The target is a bacterial lysozyme: MKTGTKRTLQGTVGAGAAAILLNFVPQVEGTILRGYKDPIGIVTACSGHTKTAVLGRPYSPEECRRLLEADLVDHAEGVLACTPALAGHPYQLAAATSFAFNVGVGAYCRSVTARRFNAGDWAGACRAMNQADNGKPQWVWAGGQMLPGLVKRRAIEREMCETELPK

The starting design is an 82-residue minibinder: MKKLKKIKLKNGFYLKVYKDDEGNYHVVLESKKPLAPSPPGHMIDGNWWVAIFESKESAKSFIKKHLKQLVKDEDLKFLDEE

In silico complex, binder last:
Amino acid sequence: MKTGTKRTLQGTVGAGAAAILLNFVPQVEGTILRGYKDPIGIVTACSGHTKTAVLGRPYSPEECRRLLEADLVDHAEGVLACTPALAGHPYQLAAATSFAFNVGVGAYCRSVTARRFNAGDWAGACRAMNQADNGKPQWVWAGGQMLPGLVKRRAIEREMCETELPK
Amino acid sequence: MKKLKKIKLKNGFYLKVYKDDEGNYHVVLESKKPLAPSPPGHMIDGNWWVAIFESKESAKSFIKKHLKQLVKDEDLKFLDEE
Repeated sequence: MKTGTKRTLQGTVGAGAAAILLNFVPQVEGTILRGYKDPIGIVTACSGHTKTAVLGRPYSPEECRRLLEADLVDHAEGVLACTPALAGHPYQLAAATSFAFNVGVGAYCRSVTARRFNAGDWAGACRAMNQADNGKPQWVWAGGQMLPGLVKRRAIEREMCETELPK
Repeated sequence: MKKLKKIKLKNGFYLKVYKDDEGNYHVVLESKKPLAPSPPGHMIDGNWWVAIFESKESAKSFIKKHLKQLVKDEDLKFLDEE
């Protein structure tokens, strides 16, 4: 029985998806090299890390990278639990993991995107990342306000998802 | 998306709650200034923060847990209604 073995992002999602996620997610989430409080008072650090975040503590870029990798493992595992067919498909898995990191794994697993992946409709799953069935943008709103940063993020995640779709 | 409530918080933020056509509840914070980044599952862009919950009970629990110093219990009664 092995003890103390750490799961790696590459071991969870494969080298291709890991490279995509580690390049993209810090860009869209930002990285803050200190523990701070988010808008609702949650102690946060780096690229959204909370589990071990300490208010006021400085973090090195290397620490932030390690924390992000661990958090991405957790989110990728959640994505794979509800959409297991994504295993071995680096672009779709990276897109879904980045999406779930932003909207939440629960919201992803209940989404049209996840349902369509599970039904084998890969193109429709990717389209639903930013477009509702009625043609309107989705996952980009705060109530009635369209948020331009989310519009851009969803479009990139959809394009990533649409890359090399399985046949 | 149906707006259920708008509440001005003690810190000057507006708390807004919406129900979408899928039955999910959107908790929205609007501020006068850009917001600091949030952890995963909470979407931020500029002055706006959004989190999405599968039920009114989970949305209420979240608001009470994290915003209890800013919101009165009577302001949350709309989440107890059918």

The site includes the target's Y36 to T44 segment, a helical stretch around F101 and N102, a loop running from W139 to L147 with G149 and L150 just beyond, and the arginines R110 and R115. None of these binders has been made or tested, so every structure and binding effect is a prediction.

## Step 1: Y18->Q

Binder Y18, on the second strand, rests against target G143. With Y18->Q in place, predicted binding falls. Glutamine only grazes G143 and G144, and contacts shift elsewhere too. A flat ring probably covers this exposed backbone better than a flexible polar chain does.

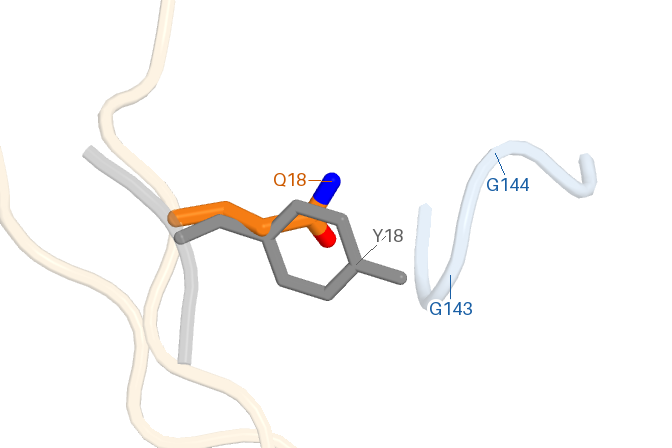
Y18->Q beside target G143 and G144, with the old side chain gray, the new one orange and target residues blue. Each close-up shows one of several predicted models, with close polar atoms joined by dashes; a bond that most other predictions lack is treated as absent in the text.

## Step 2: D45->T

Binder D45, on the fourth strand, touches target L147 and G149 and hydrogen-bonds to the G149 backbone. In the model, D45->T seems to hurt binding badly. No reliable complex emerges, so the cause is uncertain, but threonine may be a poor substitute for a carboxylate facing backbone at a helix start.

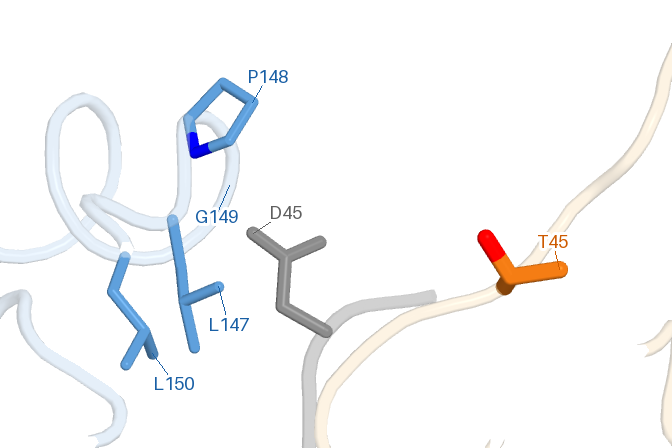
D45->T overlaid on the earlier pose, near target L147, P148, G149 and L150.

## Step 3: W48->K

Binder W48, on the fifth strand, lies across target A142, Q145 and L147. Should the binder carry W48->K, its affinity is expected to fall sharply. Lysine gains a hydrogen bond to Q145 and still reaches L147, but loses A142. The new bond apparently cannot replace the indole's broad nonpolar face.

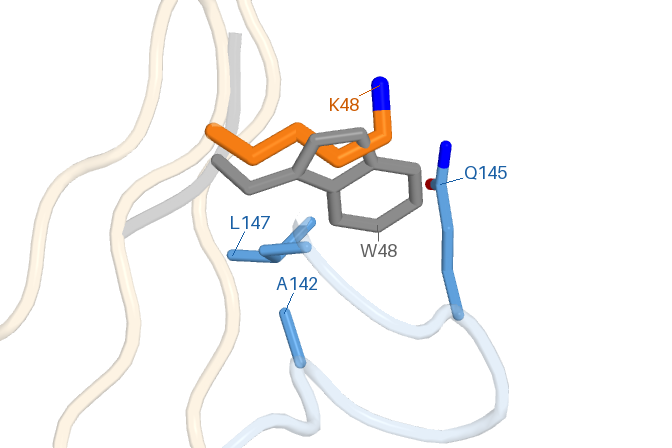
W48->K with target A142, Q145 and L147.

## Step 4: N24->E

Binder N24, on the third strand, only brushes target R110. With N24->E, the binder is predicted to bind more strongly than the running best, and the edit is carried forward. Glutamate lies against R110 and forms a salt bridge, probably helped by both its extra reach and its charge.

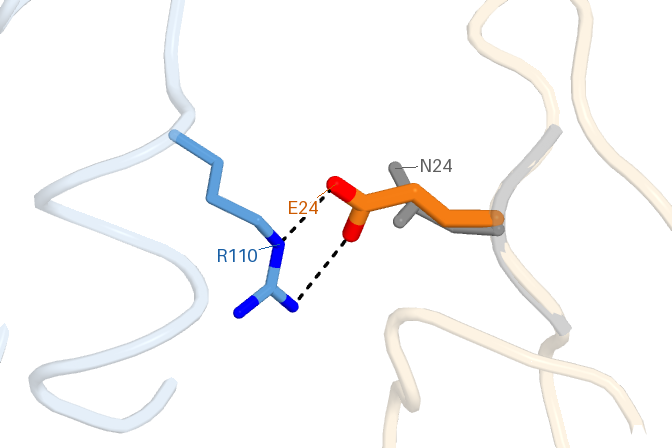
N24->E with target R110.

## Step 5: P39->A and I52->V

Binder P39, in a loop, contacts target D38, I42 and T50, while binder I52, on the fifth strand, meets target W139. It would seem that P39->A with I52->V leaves predicted affinity higher, and both join the running best.

A39 keeps I42 and makes a backbone hydrogen bond to D38, and V52 still meets W139, although binder G41 loses its bond to target N102. Replacing proline frees a backbone NH, which could explain the gain, but neither edit is tried alone.

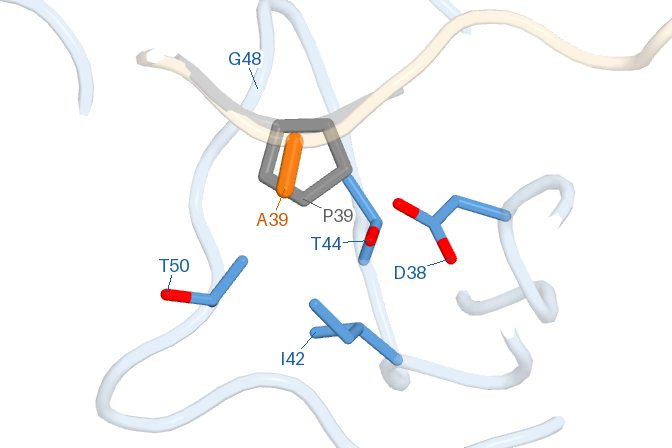
P39->A with target D38, I42, T44, G48 and T50.

## Step 6: H42->K and F53->H

Binder H42, in the same loop, shares a backbone hydrogen bond with target N102. Binder F53, on the fifth strand, just skims target R110. The binder is altered by H42->K and F53->H, and its modelled grip loosens greatly. The complex cannot be placed with confidence. Lysine might be unwelcome near target R153 and R154, or losing phenylalanine might disturb the fold, but the effects cannot be separated.

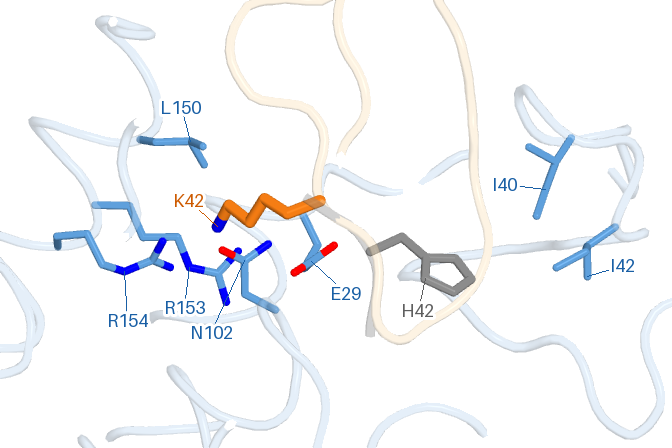
H42->K overlaid on the earlier pose, near target E29, I40, I42, N102, L150, R153 and R154.

## Step 7: D45->K

Binder D45 still touches target L147 and bonds to the G149 backbone. With D45->K in place, predicted binding falls steeply. Again there is no trustworthy pose. Lysine and threonine both lack the carboxylate, which suggests that this spot favors a good acceptor for the backbone NH.

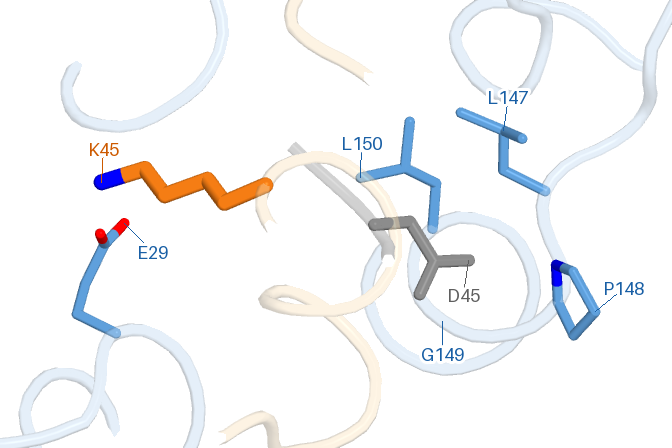
D45->K overlaid on the earlier pose, near target E29, L147, P148, G149 and L150.

## Step 8: P40->G

Binder loop residue P40 nestles against target G48 and F101. P40->G seems to hurt computed binding severely. Glycine hardly reaches G48, H75 or F101, and binder P37, A39 and V52 lose contacts too. The proline ring likely both fills this space and stiffens the loop.

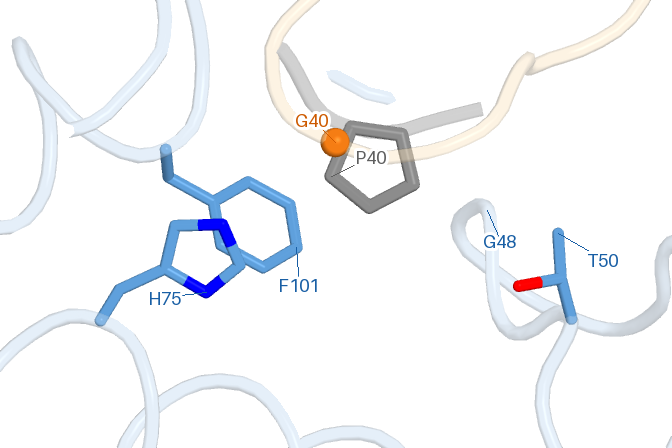
P40->G with target G48, T50, H75 and F101.

## Step 9: E54->N

Binder E54, in a loop after the fifth strand, lies against target R110 and forms a salt bridge with it. Should the binder carry E54->N, its predicted affinity will hold about steady, so the running best keeps E54. Asparagine still touches R110 without the bridge, which perhaps adds little with binder E24 already paired there.

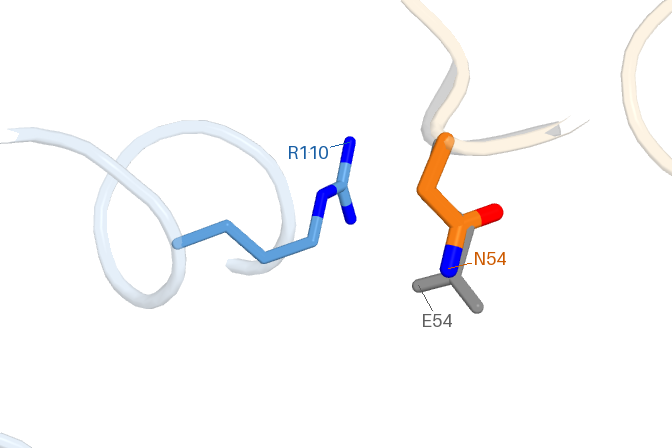
E54->N with target R110.

## Step 10: L29->A and D45->E

Binder L29, on the third strand, lightly touches target P39 and I40, while binder D45 engages target L147 and G149. With L29->A and D45->E, the binder is predicted to bind far more weakly than the running best.

A29 still grazes I40. E45 keeps the G149 bond and adds P148 and L150, but binder A39 loses its contacts and binder E22 loses a salt bridge to target R115. The longer acid may displace the binder, or alanine may hollow out its core; neither edit can be blamed alone.

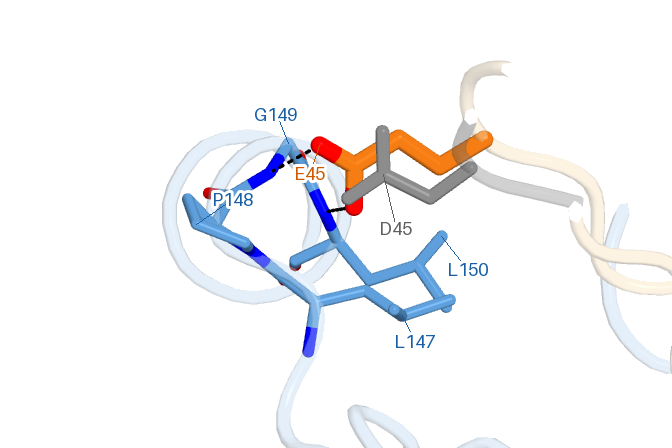
D45->E with target L147, P148, G149 and L150.

## Step 11: A39->N and F62->G

Binder A39 bonds to target D38 and touches target I42, and binder F62, in the helix, leans on target I40. It would seem that A39->N with F62->G leaves modelled affinity much lower. N39 trades its partners for T50, and G62 has no lasting target contact. Glycine removes nonpolar cover and tends to weaken helices, but either edit could be responsible.

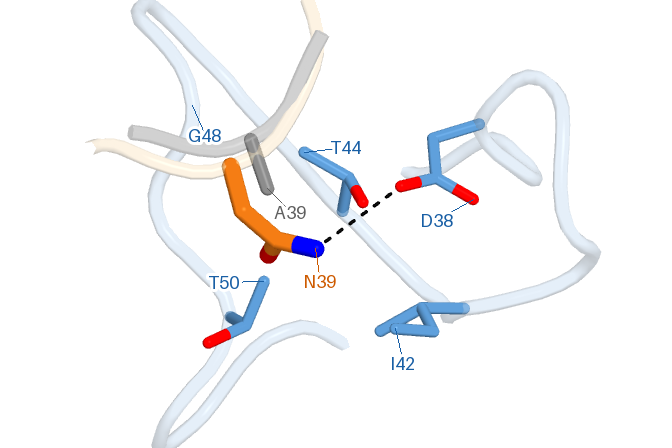
A39->N with target D38, I42, T44, G48 and T50.

## Step 12: V28->F

Binder V28, on the third strand, sits against target A142. The binder is altered by V28->F, and its predicted grip becomes much looser. With no dependable pose to inspect, my guess is that the ring is too bulky for a spot that valine already fills.

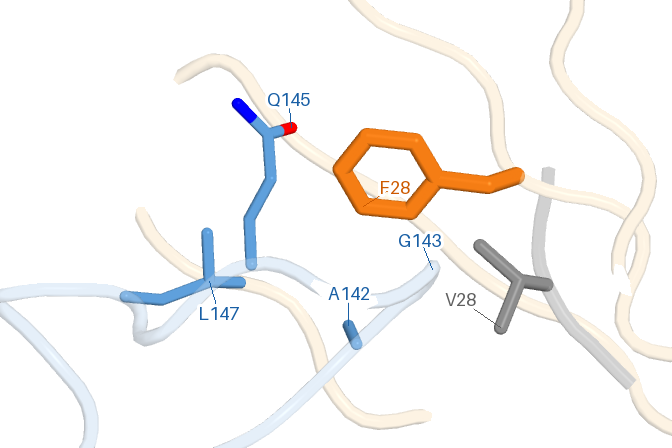
V28->F with target A142, G143, Q145 and L147.

## Step 13: E54->R

Binder E54 still pairs with target R110. With E54->R in place, predicted binding stays roughly level, and the running best is unchanged. Arginine touches R110 despite their like charges. Since acidic, neutral and basic residues fare alike, this position is probably exposed enough for water to screen the charge.

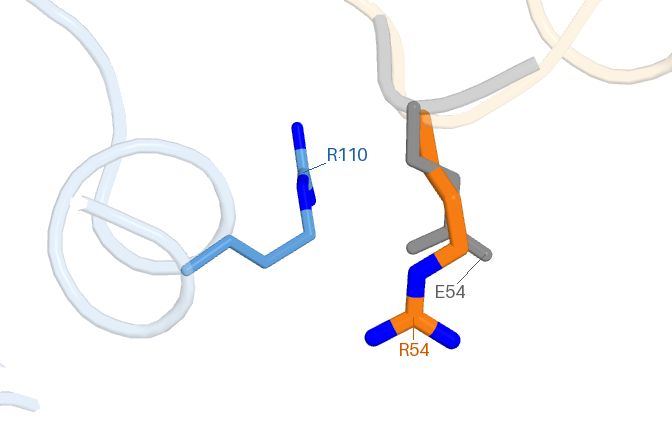
E54->R with target R110.

## Step 14: G41->I

Binder loop residue G41 makes a backbone hydrogen bond with target F101. G41->I seems to hurt predicted binding heavily. Isoleucine meets target G104, the F101 bond disappears, and binder A39 loses hold of target D38 and I42. A branched side chain probably crowds the loop out of position.

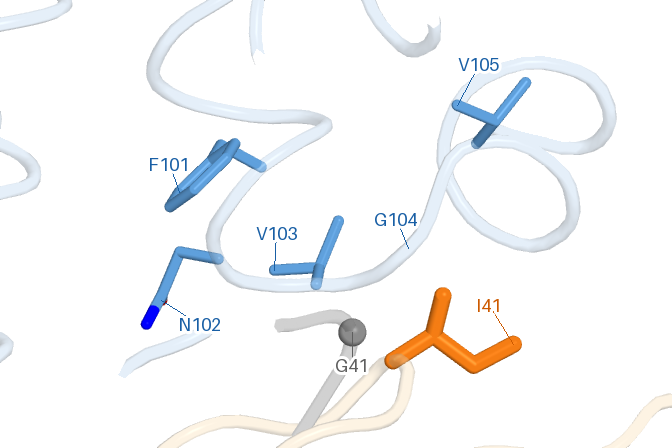
G41->I with target F101, N102, V103, G104 and V105.

## Step 15: P37->A and G41->R

Binder P37, in that loop, contacts target I32 and Y36 and hydrogen-bonds to Y36 through its backbone, while binder G41 bonds to target F101. Should the binder carry P37->A and G41->R, its affinity is expected to drop a long way.

Both hydrogen bonds survive, but A37 gives up proline's packing. R41 meets G104 and binder A39 loses its contacts, as with isoleucine. That points to crowding at position 41, though P37->A may contribute.

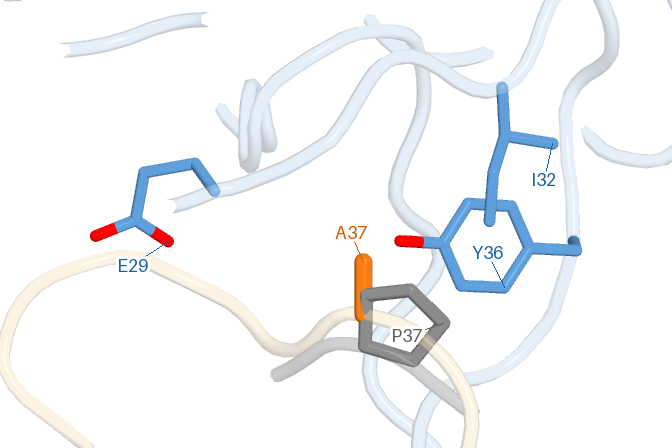
P37->A with target E29, I32 and Y36.

## What this target wants

The best design overall comes from step 5 and carries N24->E, P39->A and I52->V: MKKLKKIKLKNGFYLKVYKDDEGEYHVVLESKKPLAPSAPGHMIDGNWWVAVFESKESAKSFIKKHLKQLVKDEDLKFLDEE

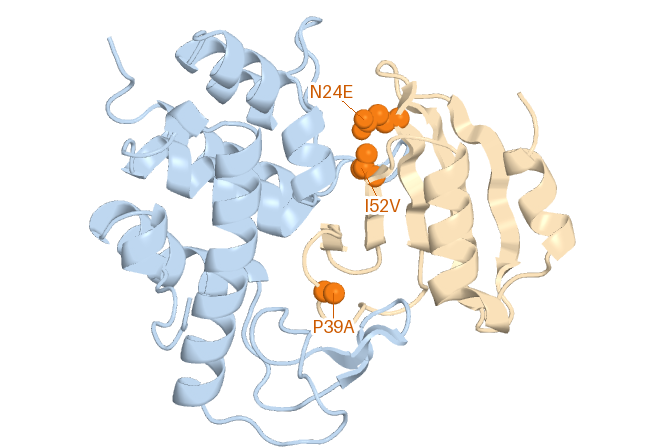
The final complex, with the target pale blue, the binder pale orange and side chains that differ from the start as orange spheres.

The predictions favor a close-fitting binder loop, with P40 against target G48 and F101 and a glycine at 41, backbone-bonded to F101. P37, A39 and H42 add backbone bonds to target Y36, D38 and N102, though their side chains are only varied alongside other edits.

Along the target's A142 to G149 stretch, the models prefer aromatics at binder 18 and 48, a compact valine at 28 and aspartate at 45. Near target R110, glutamate is favored at binder 24, while 54 tolerates either charge. Binder V52 meets target W139, and binder W49, F62, H66 and L67 surround target I40, but their individual worth is unresolved.

The predictions argue against bulk at binder 28 or 41, glycine at 40, threonine or lysine at 45, and swapping the rings at 18 or 48 for flexible polar chains.